User: The target is the hemerythrin HHE cation-binding protein from Pseudomonadota.

Target sequence: MKRSPVLLTLSREHHRALVLALRIARCHDGAGQAALRHSVPRIFRDELVPHFQEEEQGVLPQLVMAGESALVQRTLEEHRQMRDLVARLESGDLSSLKPFAILLKAHIQFEERELFATAQAVLPSHYLDQHD

Starting minibinder sequence: QEQEDEEEAREQSKQMIKMMIIVIIILIKKLKKVLKKGHGKDSKREVKALKRKIANAIINLINMIKDLRQLMKKARKQ

The predicted pose of the binder on its target:
């Protein structure tokens, strides 16, 4: 099934996020982790936070109105957990890196497989066919 | 374990309250647009439907706030 413009835009942003999750997962040395401690919060702030905010102000409220509050609740909780992990990382807790990568990958898979699939199926076409 | 689950429930409630506020704002913006476009028969039906959705959303929000107050009250006693 072809995704509508609203969802396709969000889905395209997921590719860069998956690349980030993979970079973290493949990093096993201290020097690499120290570099990621600085780059991950920057990338999160510059790319993921705006992505989350777009979802939180657009597709998620639409899904609530369509009766899909459980999916929205899960999405918001995962966004909160990622914000908390990045805050721990910014404070110097490198043990947050692997949990963040695991959660980020799982979150993107959930959004692609369940959240966006449901949005495409249940949301009105006048919303889904909007352009940036 | 049980305390962690209760804290998560409180945070989830706060998040859903914020989301419901956004839903109400979206519905109010839609109502304003319909009112601005004019007053046909179809517009009157849409206005009535939007007003009903807004009222229901506000009732849901009030109930969610009451539920959060109970969860916060439980945390203080612990």
């Amino acid at each position: 099934m072809k995704r509508s413009p609203v969802l396709l835009t969000l889905s395209r942003e997921h590719h860069r996020a998956l690349v980030l999750a993979l970079r973290i997962a493949r990093c096993h040395d201290g020097a690499g982790q120290a570099a990621l401690r600085h780059s991950v919060p920057r990338i999160f702030r510059d790319e993921l936070v705006p992505h989350f905010q777009e979802e939180e102000q657009g597709v998620l409220p639409q899904l609530v109105m369509a009766g899909e509050s459980a999916l929205v609740q899960r999405t918001l909780e995962e966004h909160r957990q990622m914000r908390d992990l990045v805050a721990r990382l910014e404070s110097g807790d490198l043990s947050s890196l692997k949990p963040f990568a695991i959660l980020l990958k799982a979150h993107i898979q959930f959004e692609e497989r369940e959240l966006f699939a449901t949005a495409q199926a249940v949301l009105p076409s006048h919303y889904l066919d909007q352009h940036d | 374990q049980e305390q962690e689950d209760e804290e998560e429930a409180r945070e989830q409630s706060k998040q859903m309250i914020k989301m419901m506020i956004i839903v109400i704002i979206i519905l109010i913006k839609k109502l304003k647009k319909v009112l601005k476009k004019g007053h046909g028969k179809d517009s009157k039906r849409e206005v009535k439907a939007l007003k009903r959705k807004i009222a229901n959303a506000i009732i849901n929000l009030i109930n969610m706030i009451k539920d959060l107050r109970q969860l916060m009250k439980k945390a203080r006693k612990q």

Expert: Every structure and binding verdict here is a computed prediction, not a measurement.

User: The binder's V23, in its first helix, rests against the target's P61, V64 and M65. Would V23A outcompete the starting design?

Expert: No, it is predicted to lose. Its placement on the target is uncertain, but alanine probably leaves this nonpolar patch underfilled.

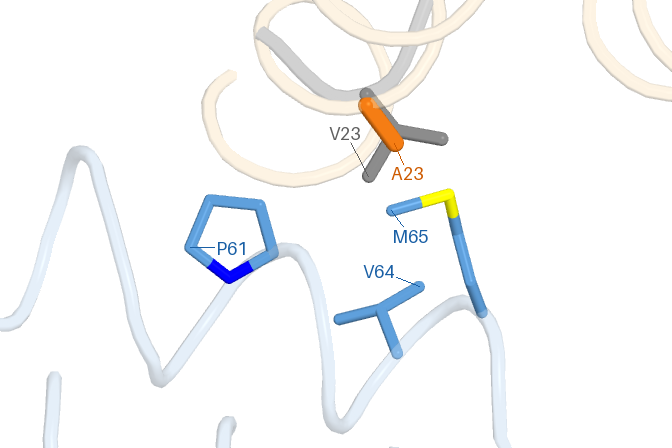
V23A overlaid on the earlier pose beside target P61, V64 and M65, with the old side chain gray, the new one orange and target residues blue. In every panel, a dashed line is a polar contact in that particular model; the text counts only contacts that most of the models share.

User: Is V23W, facing the same patch, a neutral change for binding?

Expert: No, it is predicted to be very detrimental. No reliable binding arrangement emerges. Tryptophan may be too bulky for a spot that accommodates valine.

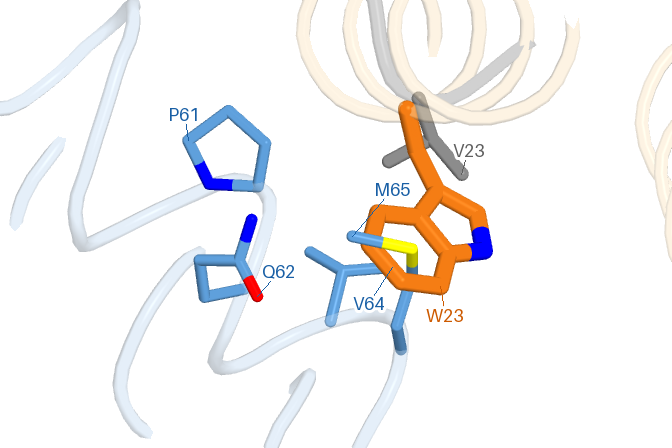
V23W overlaid on the earlier pose near target P61, V64 and M65.

User: Binder I26 touches target P61 and M65. Is I26N a help, a hindrance, or neither?

Expert: A major hindrance, by prediction. The new contacts are unclear, but a polar amide is probably a poor partner for proline and methionine.

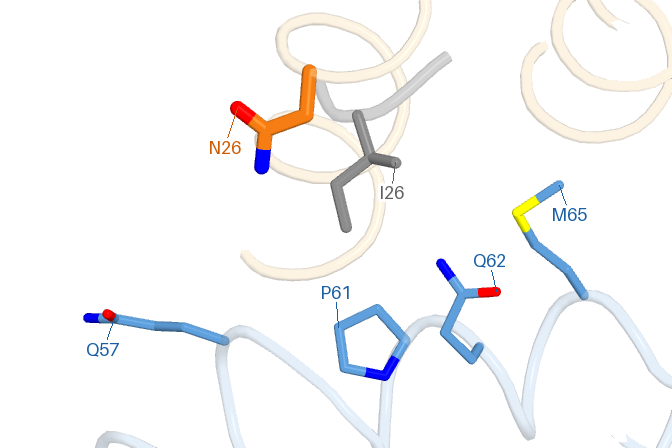
I26N with target Q57, P61, Q62 and M65.

User: Binder Q12 lies against target Q73 and E77. Would Q12Y beat the starting design?

Expert: No, it is expected to lose heavily. The variant cannot be placed with confidence, though a large aromatic ring may fit badly against these polar residues.

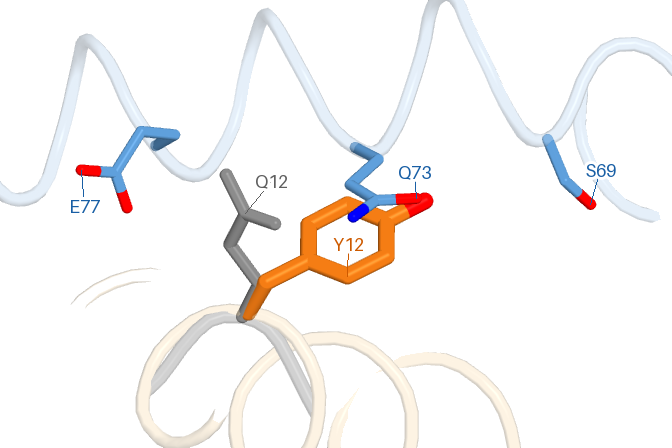
Q12Y overlaid on the earlier pose near target S69, Q73 and E77.

User: Binder Q15 touches target L76 and R80 and hydrogen-bonds to the L76 backbone. Binder M19 nestles among target E56, L60, P61, V64, V72 and L76. Is Q15F/M19Y neutral?

Expert: No, it is modelled as detrimental, with no dependable geometry. The rings might crowd the interface, but neither substitution can be blamed individually.

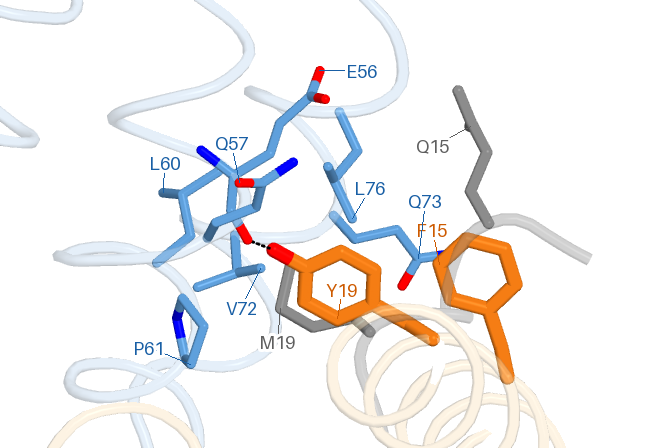
Q15F/M19Y with target residues including E56, L60, P61 and L76.

User: Next to Q15, which meets target L76 and R80, binder M16 touches target Q73. What is your verdict on Q15I/M16I?

Expert: A large predicted hindrance. How it would sit is unresolved. Adjacent isoleucines, branching close to the backbone, may adapt less well than the flexible originals, though their separate effects are unknown.

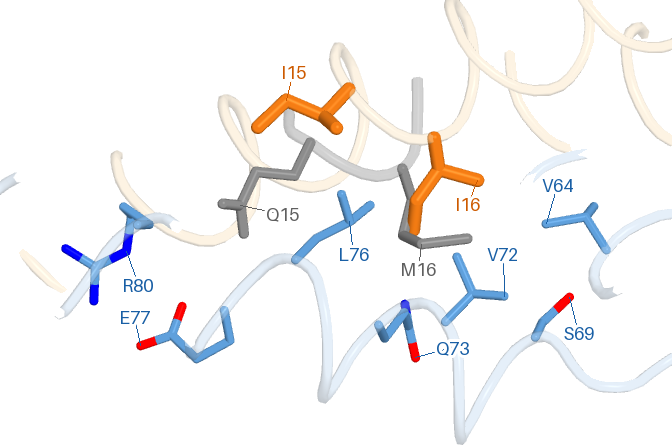
Q15I/M16I with target residues including V72, Q73, L76 and R80.

User: Binder M19 occupies the mostly nonpolar surface around target L60, V64 and L76. Would M19L outcompete the starting design?

Expert: No, it is predicted to fall behind. There are no trustworthy contacts to inspect. Leucine is hydrophobic too, so its shape may be the problem.

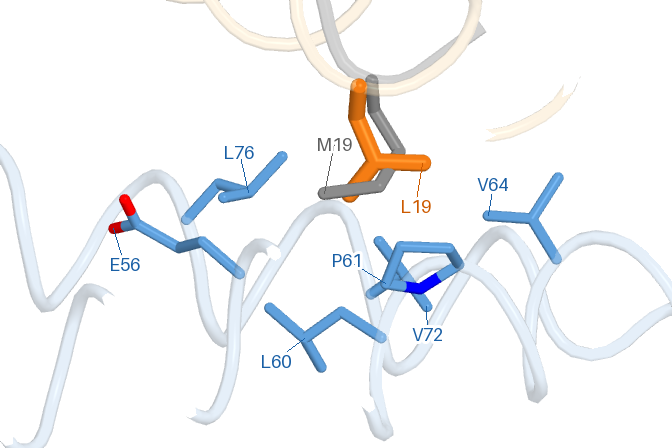
M19L among target E56, L60, P61, V64, V72 and L76.

User: Binder M19 and V23 share target P61 and V64 as partners. Is M19V/V23A neutral?

Expert: No, it is computed to be detrimental, and its position is uncertain. V23A already loses alone, so this says little about valine at 19.

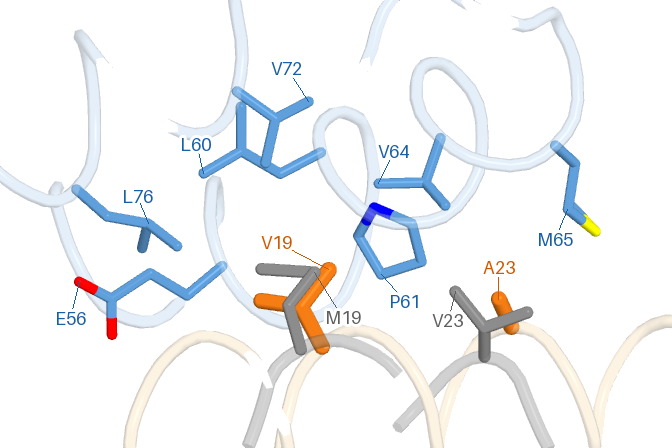
M19V/V23A with target residues including P61, V64, M65 and L76.

User: Q15A replaces the binder glutamine that touches target R80 and hydrogen-bonds to the L76 backbone. Help, hindrance, or neither?

Expert: A predicted help, making this the best design so far. A15 touches only target L76. A small, helix-favoring side chain may let the surfaces fit comfortably enough to outweigh the lost hydrogen bond.

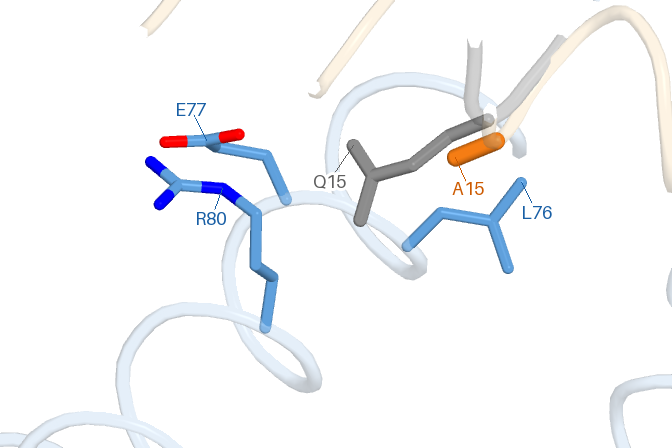
Q15A beside target L76, E77 and R80.

User: With Q15A carried forward, binder I26 touches target P61. Would I26N outcompete the best design so far?

Expert: No, it is again predicted to lose badly, with no clear placement. The same result in both backgrounds suggests that this position needs a nonpolar side chain.

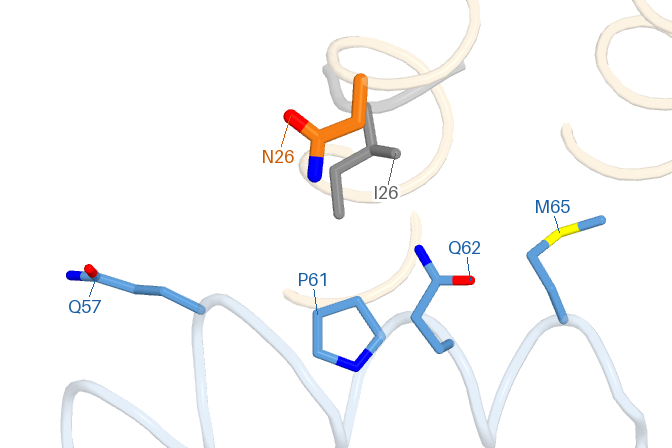
I26N near target Q57, P61, Q62 and M65.

User: Binder M19 still contacts target E56, L60, P61, V64, V72 and L76, while D67, in the binder's second helix, has no consistent target partner. Is M19V/D67K neutral?

Expert: No, it is predicted to be beneficial, and both substitutions join Q15A. V19 touches just target P61 and L76. Binder E8 gains contact and a salt bridge with target R80, and binder M16 reaches target V72. Meanwhile, binder Q12 loses a hydrogen bond to target Q73, and binder I26 leaves target P61.

The smaller valine may let the helix resettle. K67 makes no steady target contact, but its charge could act at a distance, so neither substitution earns the credit alone.

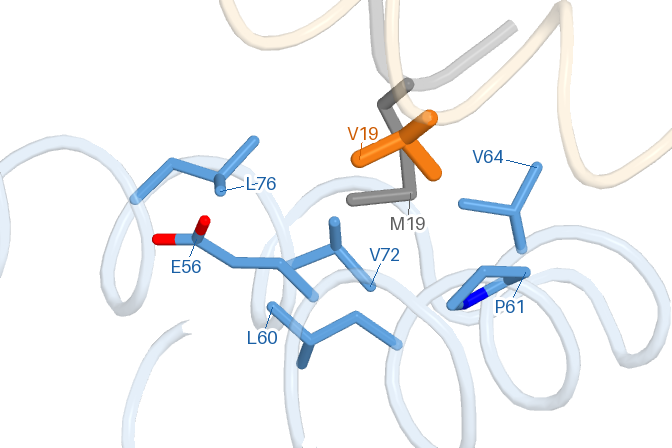
M19V among target E56, L60, P61, V64, V72 and L76.

User: Binder Q12 now rests against target E77. What is your verdict on Q12D?

Expert: A large help in the predictions, and it is carried forward. D12 still touches target E77 and adds contact and a salt bridge with target R80. Pairing with that arginine probably outweighs the repulsion from E77. Binder E8 also trades one like-charged target neighbor, E77, for another, D84.

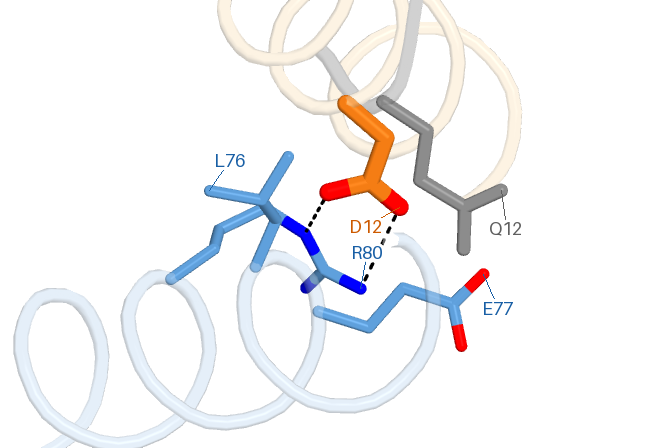
Q12D beside target L76, E77 and R80.

User: Binder A15 touches target L76. Would restoring glutamine with A15Q outcompete the best design so far?

Expert: No, it is expected to lose, so alanine stays. Q15 touches target L76 without recovering its hydrogen bond, and binder D12 no longer rests against target E77. The longer side chain may disturb the neighboring fit.

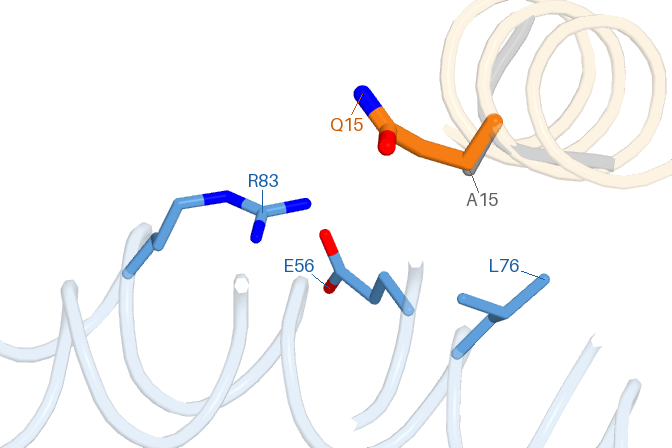
A15Q with target E56, L76 and R83.

User: N56, in the binder's second helix, has no lasting contact with the target. Is N56R neutral?

Expert: Yes, it is predicted to be about neutral, and it is not kept. The arginine finds no steady partner either, which probably explains the result.

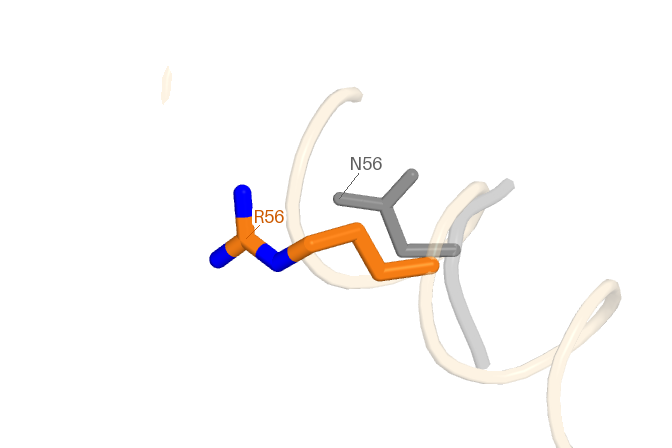
N56R, with no target residue near enough to draw.

User: Back at binder A15, against target L76, is A15H a help, a hindrance, or neither?

Expert: A severe predicted hindrance. H15 still touches target L76 and adds contact and a hydrogen bond with target R83, so the contacts alone do not explain the loss. As with glutamine, extra bulk may cost more than a hydrogen bond returns.

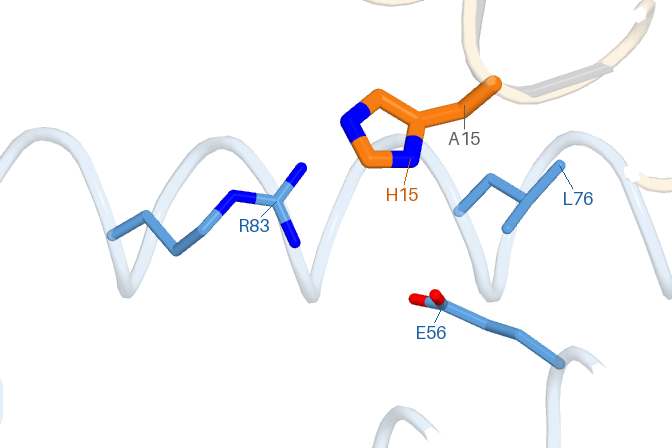
A15H with target E56, L76 and R83.

User: Neither K33 in the binder's first helix nor N60 in its second steadily touches the target. Would K33S/N60E outcompete the best design so far?

Expert: Plausibly not; they look evenly matched in the predictions, so the design is unchanged. S33 and E60 also lack steady contacts, so these charge changes probably lie too far from the interface to matter much.

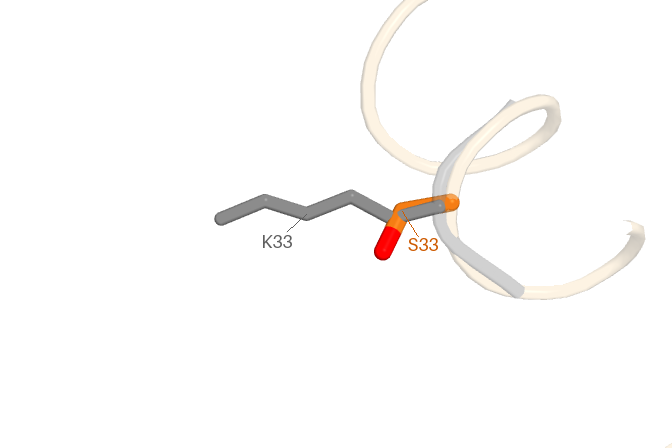
K33S, with no target residue close enough to show.

User: Which design comes out best overall?

Expert: The Q12D/Q15A/M19V/D67K variant, which is predicted to bind far better than the starting design and has a confidently modelled interface.

Its sequence: QEQEDEEEAREDSKAMIKVMIIVIIILIKKLKKVLKKGHGKDSKREVKALKRKIANAIINLINMIKKLRQLMKKARKQ

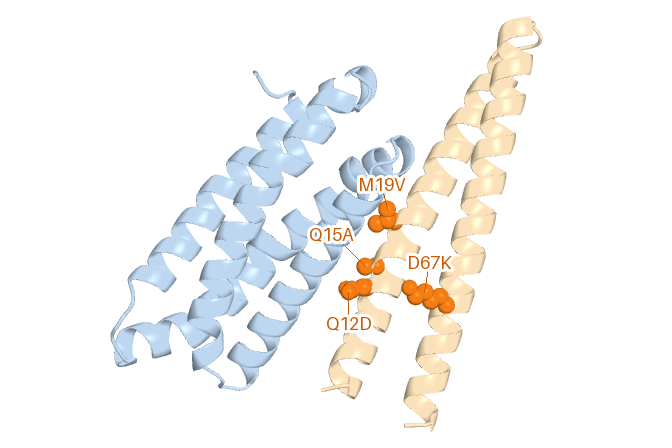
The final complex, with the target pale blue, the binder pale orange and the Q12D/Q15A/M19V/D67K side chains as orange spheres.

User: What does this target want from a binder?

Expert: The predictions favor one helical face that begins acidic and continues nonpolar. In the acidic part, binder E8 and D12 form salt bridges with target R80, which binder E11 also touches. Aspartate at 12 brings the clearest predicted gain.

Next, the predictions favor a small side chain at binder position 15, where alanine meets target L76. Moderately sized hydrophobic residues carry the rest: binder M16 against target V72, Q73 and L76; binder V19 against target P61 and L76; binder I22 against target Q57 and P61; binder V23 against target P61, V64 and M65; and binder I26 and L27 against target M65. Valine at 19 is supported only alongside A15 and K67, and leucine there loses in the starting design, so smaller is not automatically better.

The predictions argue against tyrosine at binder position 12, glutamine or histidine at 15, alanine or tryptophan at 23, and asparagine at 26, as well as the pairs Q15F/M19Y and Q15I/M16I. Away from the interface, N56R and K33S/N60E make little predicted difference.